# Nanobody variants against a BolA family transcriptional regulator

The target is a BolA family transcriptional regulator from unclassified Rickettsiales.

Target sequence: MKIKIYHKLKSFFDPSILEVENESELHKGHSQSPNSGNSHFFVKIKSQKLSNVSKVNGQRMIYDVLSEEMSNEIHALRIKILY

Starting nanobody, numbered sequentially like the target: DVQLVESGGGLVQAGGSLRVSCAASGRIFSGLDVGWFRQAPGKEREFVAAIDWLGRSTYYADSVKGRFTISRDSAKNTVYLQMNSLKPEDTAVYYCAAVPNFDDDDVPDPSVYMYWGQGTQVTVSS

Modelled complex:
């Protein structure tokens, strides 16, 4: 899942900075996500496609790129956009 | 998408207590940082309190410190605001809001929050 997120974001945003971290261990044992290991991610990204977009709209663009993964496997996606 | 629904508002006498709740629908709520804002008639929306996605960091406006407590129950996808020692000045519509990640400087800024509830009315009578 981490590699899939990385490749989709890299392809769409062509970012100068892209980091994808698995944070599933921090949420292990929550009732809504008993399957730890590939459900919670953190994305740090800097891209020209995000530089003139509001923080809210930029986060929605990232969610839209990953819409299939958000529907199926991702339970949490935390986002840090660097400007 | 995430939908937020506030509940628990009502009429209470000054000095009383009330707990408002923010319930979320959607599978991604466990990763969201959550804030409470309020708006009185004719005033700007103001920050009240916030809690991070792990429940480790909490933030309060100076006007509510020591009286209000924010907490979250990840099993129920719910964030609570316990309001004690209520004053007529606390009368407002209370909104919960959520964002994939807030920065410390952004916590009180309503423009950085991605999801908003419809609000619940809290009225404190003198």
């Amino acid at each position: 899942m981490k590699i899939k997120i990385y490749h989709k974001l890299k392809s769409f945003f062509d970012p100068s900075i892209l980091e994808v971290e698995n944070e599933s261990e921090l949420h292990k044992g929550h009732s809504q996500s008993p399957n730890s290991g590939n459900s919670h991610f953190f994305v740090k990204i800097k891209s020209q496609k995000l530089s003139n977009v509001s923080k809210v709209n930029g986060q929605r663009m990232i969610y839209d790129v990953l819409s299939e993964e958000m529907s199926n496997e991702i339970h949490a996606l935390r986002i840090k956009i660097l400007y | 998408d995430v939908q937020l629904v506030e509940s628990g508002g009502g009429l209470v006498q000054a000095g009383g207590s009330l707990r408002v709740s923010c319930a979320a629908s959607g599978r991604i709520f466990s990763g969201l940082d959550v804030g409470w804002f309020r708006q009185a008639p004719g005033k700007e929306r103001e920050f009240v309190a916030a809690i991070d996605w792990l429940g480790r960091s909490t933030y309060y406006a100076d006007s509510v410190k020591g009286r209000f407590t924010i907490s979250r129950d990840s099993a129920k996808n719910t964030v609570y605001l316990q309001m004690n020692s209520l004053k007529p000045e606390d009368t407002a519509v209370y909104y919960c809001a959520a964002v994939p990640n807030f920065d410390d400087d952004d916590v009180p800024d309503p423009s950085v929050y991605m999801y908003w509830g419809q609000g619940t009315q809290v009225t404190v009578s003198s």

All structures and changes in binding here are predictions, not measurements.

## Variant 1: G31->D

The starting nanobody is the first reference, meaning the best design so far. Its G31, in CDR1, grazes the target's A76 and R78. Would you estimate that G31->D strengthens, weakens or preserves binding?

Result: Weakens, by this estimate. No reliable pose emerges, so contacts cannot explain the loss.

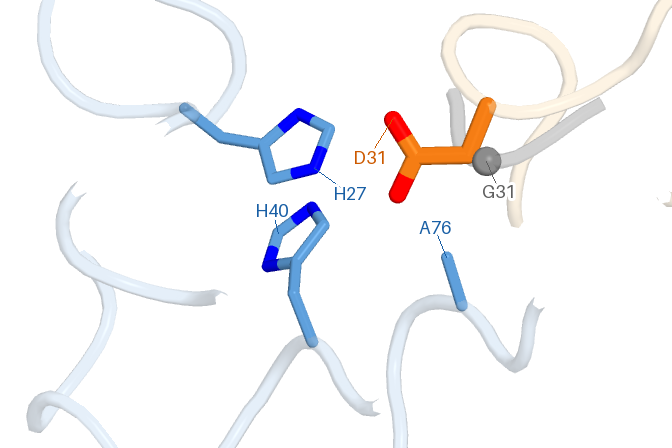
G31->D near the target's H27, H40 and A76, with the old side chain gray, the new one orange and target residues blue. Throughout, dashed lines are the polar contacts of just the one model drawn; some don't hold up in repeat predictions, and the text doesn't count them.

## Variant 2: F29->A, V34->M, V99->T

The binder's F29 and V34, in CDR1, make no lasting target contact, while V99 in CDR3 brushes the target's Q59. Do F29->A, V34->M and V99->T render the binder less effective?

Result: No, it is predicted to be more effective, and becomes the reference. The substituted positions make no new contacts. Binder R27 now rests against the target's N72 but loses a hydrogen bond to H75. These shifts do not clearly explain the gain.

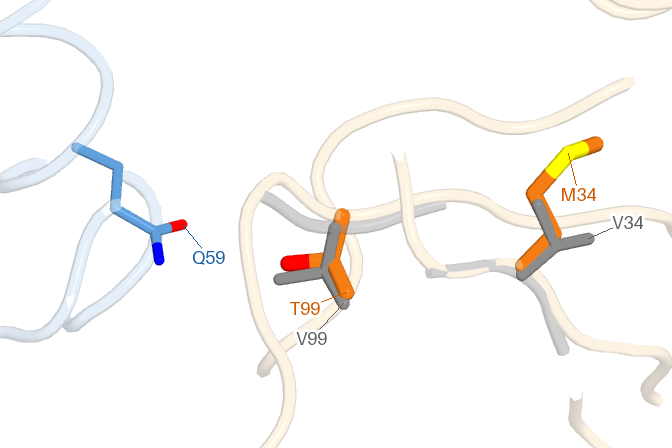
V99->T and V34->M, with the target's Q59.

## Variant 3: R27->K, D106->S

Binder R27 hydrogen-bonds to the backbone of the target's M70, S71, N72 and I74 and lies against S71, N72 and E73. Binder D106 forms a salt bridge with the target's K55. Does the nanobody bind better with R27->K and D106->S?

Result: No, predicted binding is worse. Lysine keeps the bonds to M70, S71 and N72 but loses the I74 bond and the packing. Serine only hydrogen-bonds to K55, and binder D103 loses its salt bridges to the target's K55 and K80. Weaker charge pairing and the loss of arginine's broad hydrogen-bonding tip may outweigh new contacts from binder W53, P100 and F102.

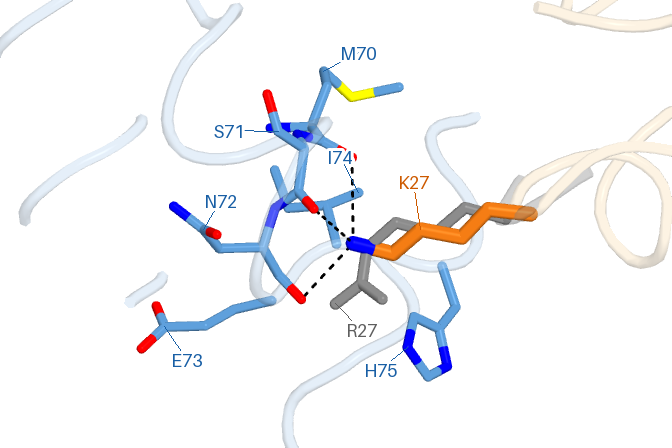
R27->K beside target residues M70 through H75.

## Variant 4: M114->A

Binder M114, in CDR3, lies against V56, Q59, R60 and Y63 on a target helix. What is your best estimate: does M114->A strengthen, weaken or preserve binding?

Result: Weakens it greatly, by this estimate, leaving no dependable pose. Alanine is probably too short to cover the surface that methionine buries.

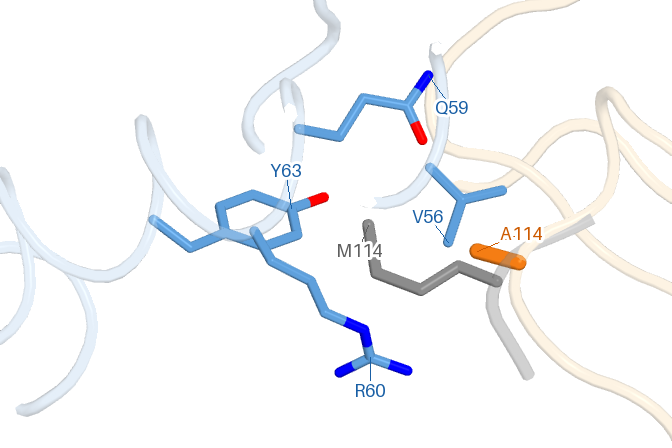
M114->A with the target's V56, Q59, R60 and Y63.

## Variant 5: G31->W, M114->W

Binder G31 skims the target's H75, A76 and R78, and M114 covers the helical patch just described. Do G31->W and M114->W make the binder less effective?

Result: Yes, far less effective in the prediction. The binder cannot be placed with confidence. Either large ring could crowd the interface.

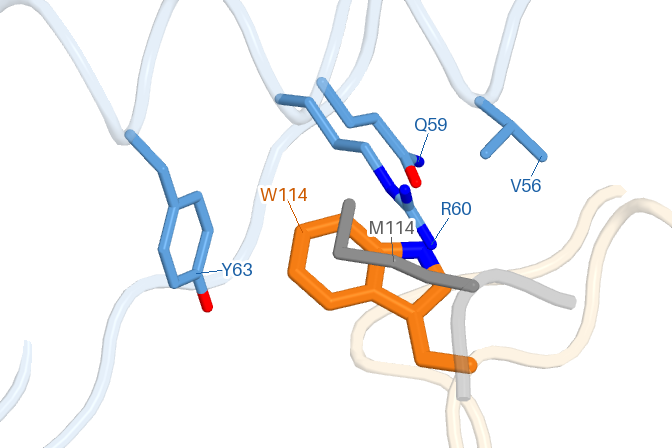
M114->W facing the target's V56, Q59, R60 and Y63.

## Variant 6: I28->A, P100->G, N101->F

Binder I28 contacts the target's Y63, M70 and H75. In CDR3, P100 rests on the target's Q59, Y63 and I79, and N101 hydrogen-bonds to R78. Is binding better with I28->A, P100->G and N101->F?

Result: No, it is computed to be worse, and the pose is uncertain. Lost nonpolar contact around the target's Y63, a looser loop or phenylalanine's bulk could each contribute.

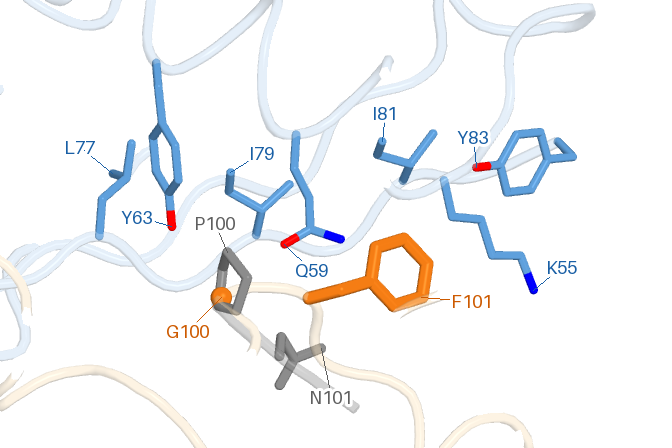
P100->G and N101->F near the target's K55, Q59, Y63, L77 and I79.

## Variant 7: R27->S, I28->N, D103->W

Binder R27 bonds to the target backbone around N72, I28 touches the target's Y63, M70 and H75, and binder D103 pairs with the target's K55 and K80. Would you expect R27->S, I28->N and D103->W to strengthen, weaken or preserve binding?

Result: Weaken it, by this estimate. No trustworthy pose is found. Reach, nonpolar character and negative charge disappear together, and any of these losses might matter.

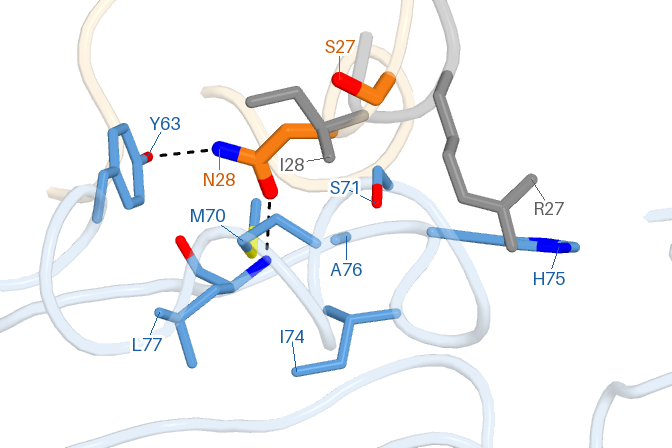
I28->N and R27->S near the target's Y63, M70, S71 and H75.

## Variant 8: M114->W

Binder M114 still sits on the target's V56, Q59, R60 and Y63. Does M114->W alone render the binder less effective?

Result: Yes, less effective, as modelled. Tryptophan touches the same residues, but binder P100 loses contact with the target's Q59, and binder V112 with K55, although R27 and N101 gain contacts. The rigid ring may displace its neighbours. Since alanine also fares poorly, this patch seems to suit a flexible, medium-sized side chain.

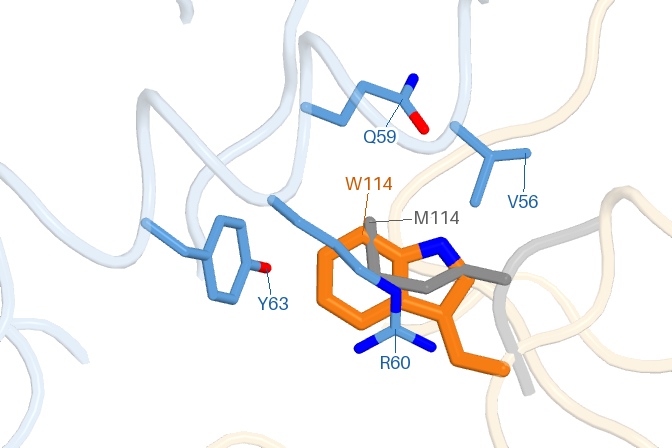
M114->W against the target's V56, Q59, R60 and Y63.

## Variant 9: G31->D, Y115->F

Binder G31 lightly touches the target's H75, A76 and R78, and Y115 in CDR3 grazes the target's Y63. Does the nanobody bind better with G31->D and Y115->F?

Result: Yes, predicted binding is better, and this becomes the reference. D31 hydrogen-bonds to the target's H27 and nestles against H27, A76 and R78, despite the like charge of E23 nearby. F115 only brushes the target's R60 and Y63. Binder R27 gains a backbone hydrogen bond to the target's H75, and binder N101 meets I79.

Aspartate's contacts may help, but G31->D alone scores a predicted loss on the starting design. Its value may depend on F115 or on the substitutions from variant 2.

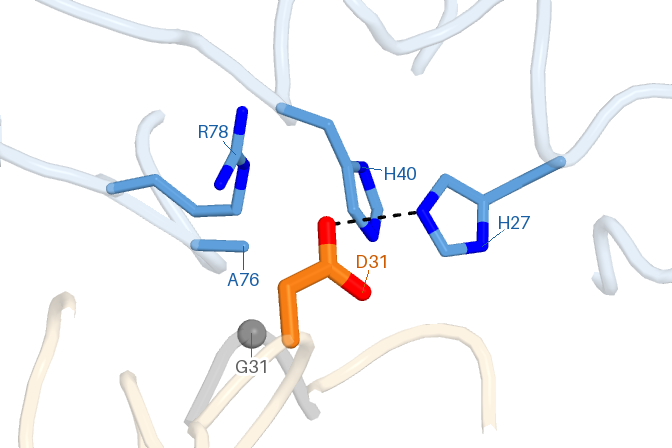
G31->D with the target's H27, H40, A76 and R78.

## Variant 10: D31->H, P100->D, N101->Q

Binder D31 bonds to the target's H27, P100 lies against the target's Q59 and I79, and N101 also touches I79. By your estimate, do D31->H, P100->D and N101->Q strengthen, weaken or preserve binding?

Result: They weaken predicted binding sharply, and no convincing pose remains. Putting a charge against nonpolar I79 is one plausible cost, though the substitutions cannot be separated.

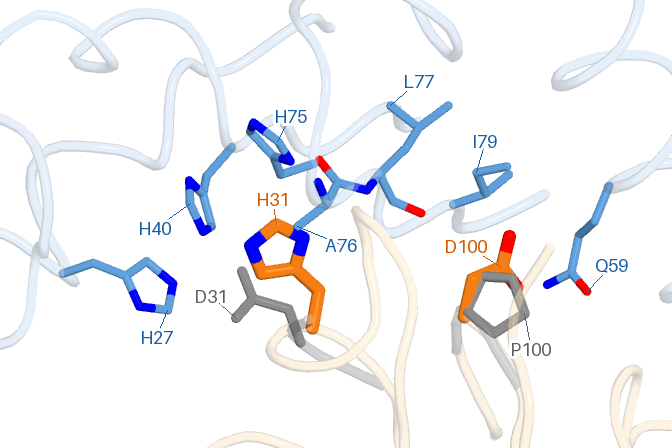
D31->H and P100->D laid onto the earlier design's pose, near the target's H27, H40, Q59 and I79.

## Variant 11: P100->S, Y113->M

Binder P100 contacts the target's Q59 and I79, while Y113 in CDR3 just reaches the target's V56. Do P100->S and Y113->M leave the binder less effective?

Result: Yes, much less effective by prediction, with its placement unresolved. Proline may both shape the loop and supply nonpolar contact, although it is never replaced alone.

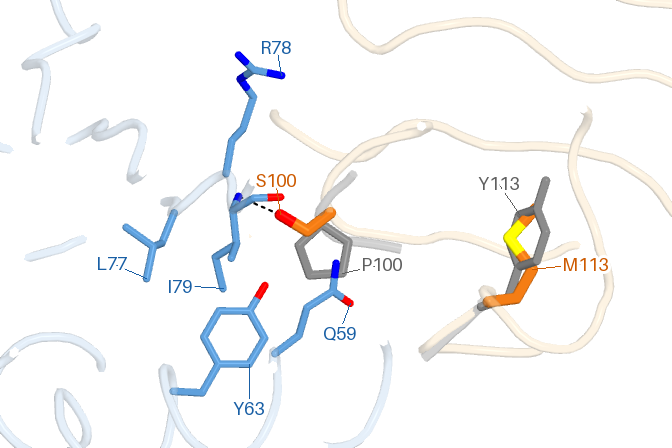
P100->S and Y113->M, with the target's Q59, Y63, L77, R78 and I79.

## Variant 12: R27->L, V112->Y

Binder R27 hydrogen-bonds to the backbone of the target's M70, S71 and N72, and V112 in CDR3 leans on the target's K55. Is binding better with R27->L and V112->Y?

Result: No, it is predicted to be far worse, without a reliable pose. Leucine's side chain cannot donate hydrogen bonds, and tyrosine may be too large beside K55.

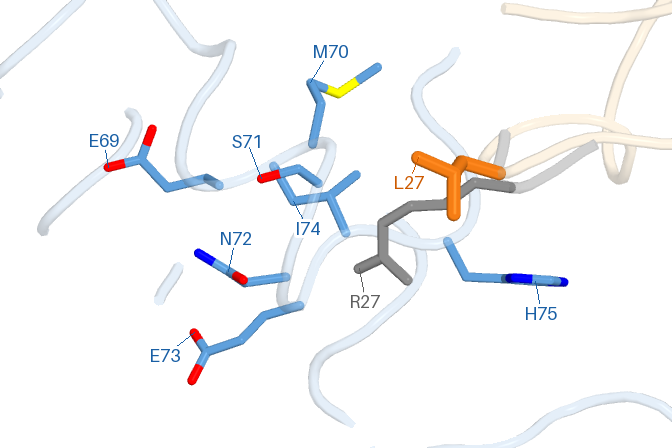
R27->L beside target residues E69 through H75.

## Variant 13: S30->N, T99->L

Binder S30, in CDR1, skims the target's H40, H75 and A76, and T99 grazes the target's Q59. Would you estimate that S30->N and T99->L strengthen, weaken or preserve binding?

Result: Weaken it greatly, by this estimate. The pose is uncertain, and such light contacts explain little. Larger side chains might disturb the loops.

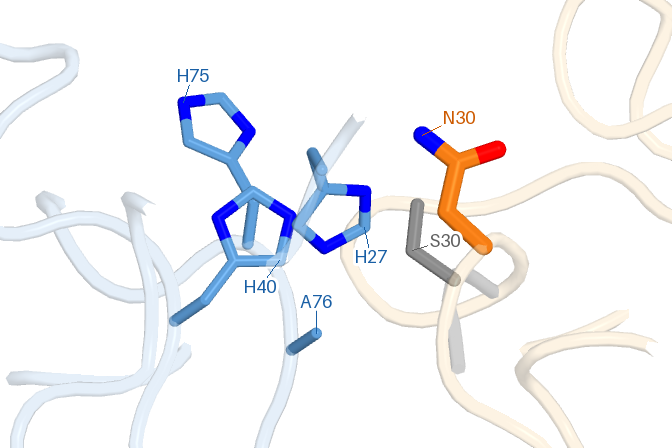
S30->N near the target's H27, H40, H75 and A76.

## Variant 14: D31->E, V112->Q

Binder D31 bonds to the target's H27 close to E23, and V112 touches the target's K55. Do D31->E and V112->Q render the binder less effective?

Result: Yes, far less effective in the model, which settles on no clear pose. The longer acid may fit poorly between H27 and E23, or glutamine may lose valine's compact packing.

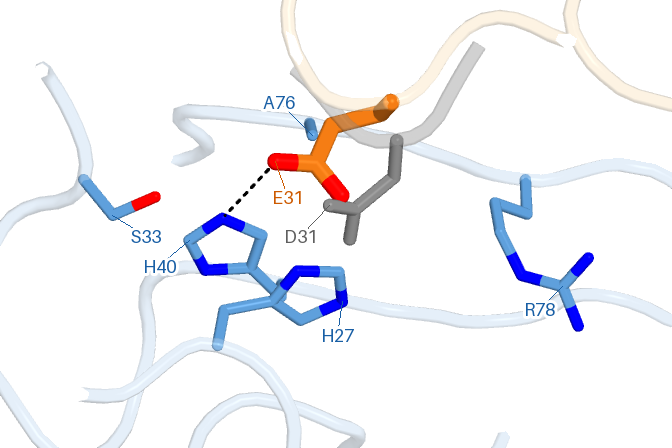
D31->E with the target's H27, S33, H40, A76 and R78.

## Variant 15: N101->G

Binder N101 rests against I79, in a target strand. Does the nanobody bind better with N101->G?

Result: Yes, better by prediction, making this the reference. The backbone of G101 hydrogen-bonds to the target's Q59. Binder P100 regains contact with the target's Y63 and forms a backbone-to-backbone hydrogen bond with I79. Removing the side chain probably lets CDR3 settle closer to the strand.

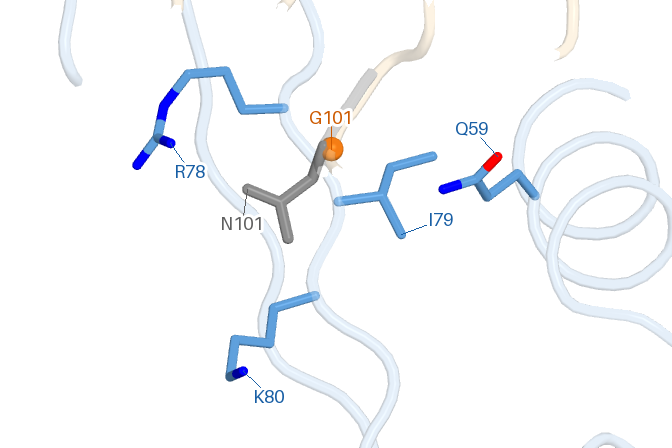
N101->G near the target's Q59, R78, I79 and K80.

## Variant 16: D31->N, W53->D

Binder D31 bonds to the target's H27 and contacts A76 and R78. Binder W53, in CDR2, spreads over the target's E23, L26 and R78. What is your best estimate: do D31->N and W53->D strengthen, weaken or preserve binding?

Result: They weaken it greatly, by this estimate. N31 hydrogen-bonds to the target's H27 and H40 but no longer packs against A76 or R78. D53 forms a salt bridge with R78 but loses E23 and L26. The new polar bonds apparently cannot make up for the lost packing.

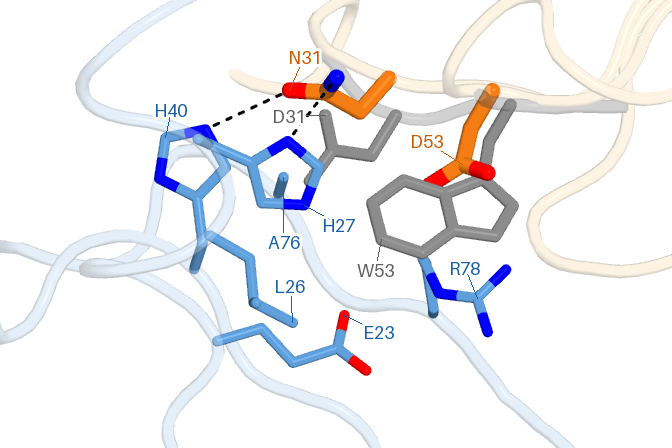
D31->N and W53->D among the target's E23, L26, H27, H40, A76 and R78.

## Variant 17: R27->L, D31->N, F115->L

Binder R27 bonds to the target backbone from M70 to N72, D31 bonds to the target's H27, and F115 brushes the target's R60 and Y63. Do R27->L, D31->N and F115->L make the binder less effective?

Result: Yes, it is predicted to be far less effective, and cannot be reliably placed. Losing arginine's hydrogen bonds is a plausible cause, as in variant 12, but the other substitutions may contribute.

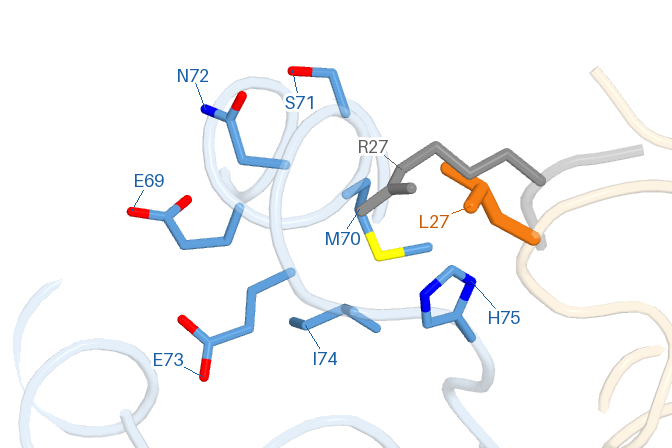
R27->L laid onto the earlier design's pose, beside target residues E69 through H75.

## Variant 18: T99->N, D106->Q

Binder T99 lightly touches the target's Q59, and D106 forms a salt bridge with the target's K55. Is binding better with T99->N and D106->Q?

Result: No, predicted binding is far worse, with no credible pose. Neutral glutamine cannot keep the salt bridge, and asparagine might also alter the loop.

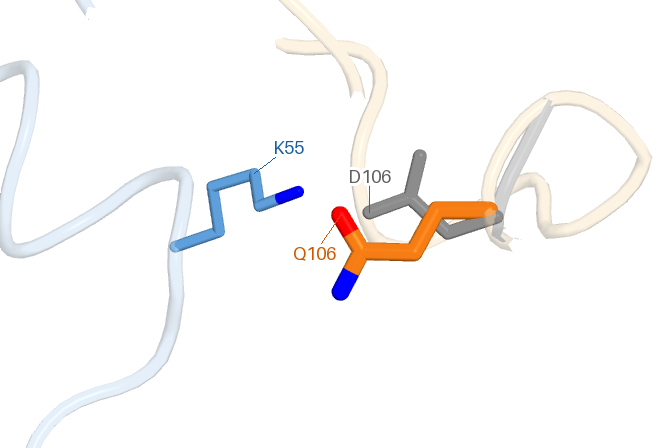
D106->Q laid onto the earlier design's pose, with the target's K55.

## The final design and what the target favors

Variant 15 is the best design, carrying F29->A, G31->D, V34->M, V99->T, N101->G and Y115->F. It is predicted to bind far better than the starting nanobody, with a confidently modelled interface.

Final sequence: DVQLVESGGGLVQAGGSLRVSCAASGRIASDLDMGWFRQAPGKEREFVAAIDWLGRSTYYADSVKGRFTISRDSAKNTVYLQMNSLKPEDTAVYYCAATPGFDDDDVPDPSVYMFWGQGTQVTVSS

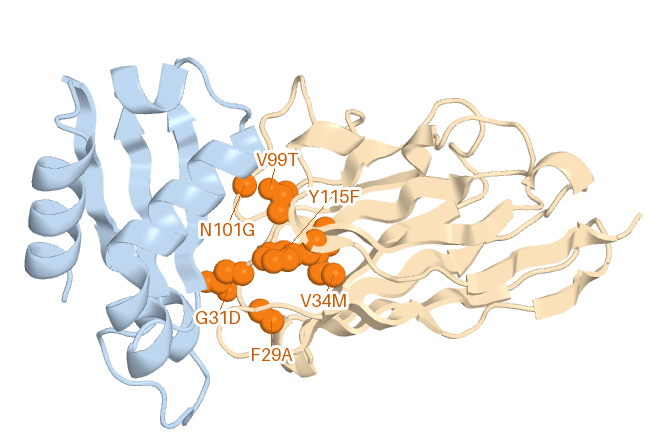
The final complex, with the target pale blue, the binder pale orange and side chains that differ from the start as orange spheres.

The clearest predicted preferences, each backed by a single substitution, lie in CDR3. Binder position 114 favors methionine over alanine or tryptophan against the target helix bearing V56, Q59, R60 and Y63. Position 101 favors glycine over asparagine, apparently helping binder P100 meet the target's Y63 and I79.

Other preferences rest on contacts and combined substitutions. The predictions favor arginine at binder position 27 for the target backbone from M70 to N72, nonpolar I28 against the target's Y63 and M70, and a broad aromatic at binder position 53 over the target's E23, L26 and R78. Aspartate at binder position 31 suits the target's H27, though only in the later designs. Binder acids D103 and D106 complement the target's K55 and K80, with compact V112 alongside, and binder D1 pairs with the target's R60.

The predictions argue against removing those CDR3 acids, replacing binder R27 or P100, enlarging binder positions 30, 99 or 112, and trading broad packing for a salt bridge.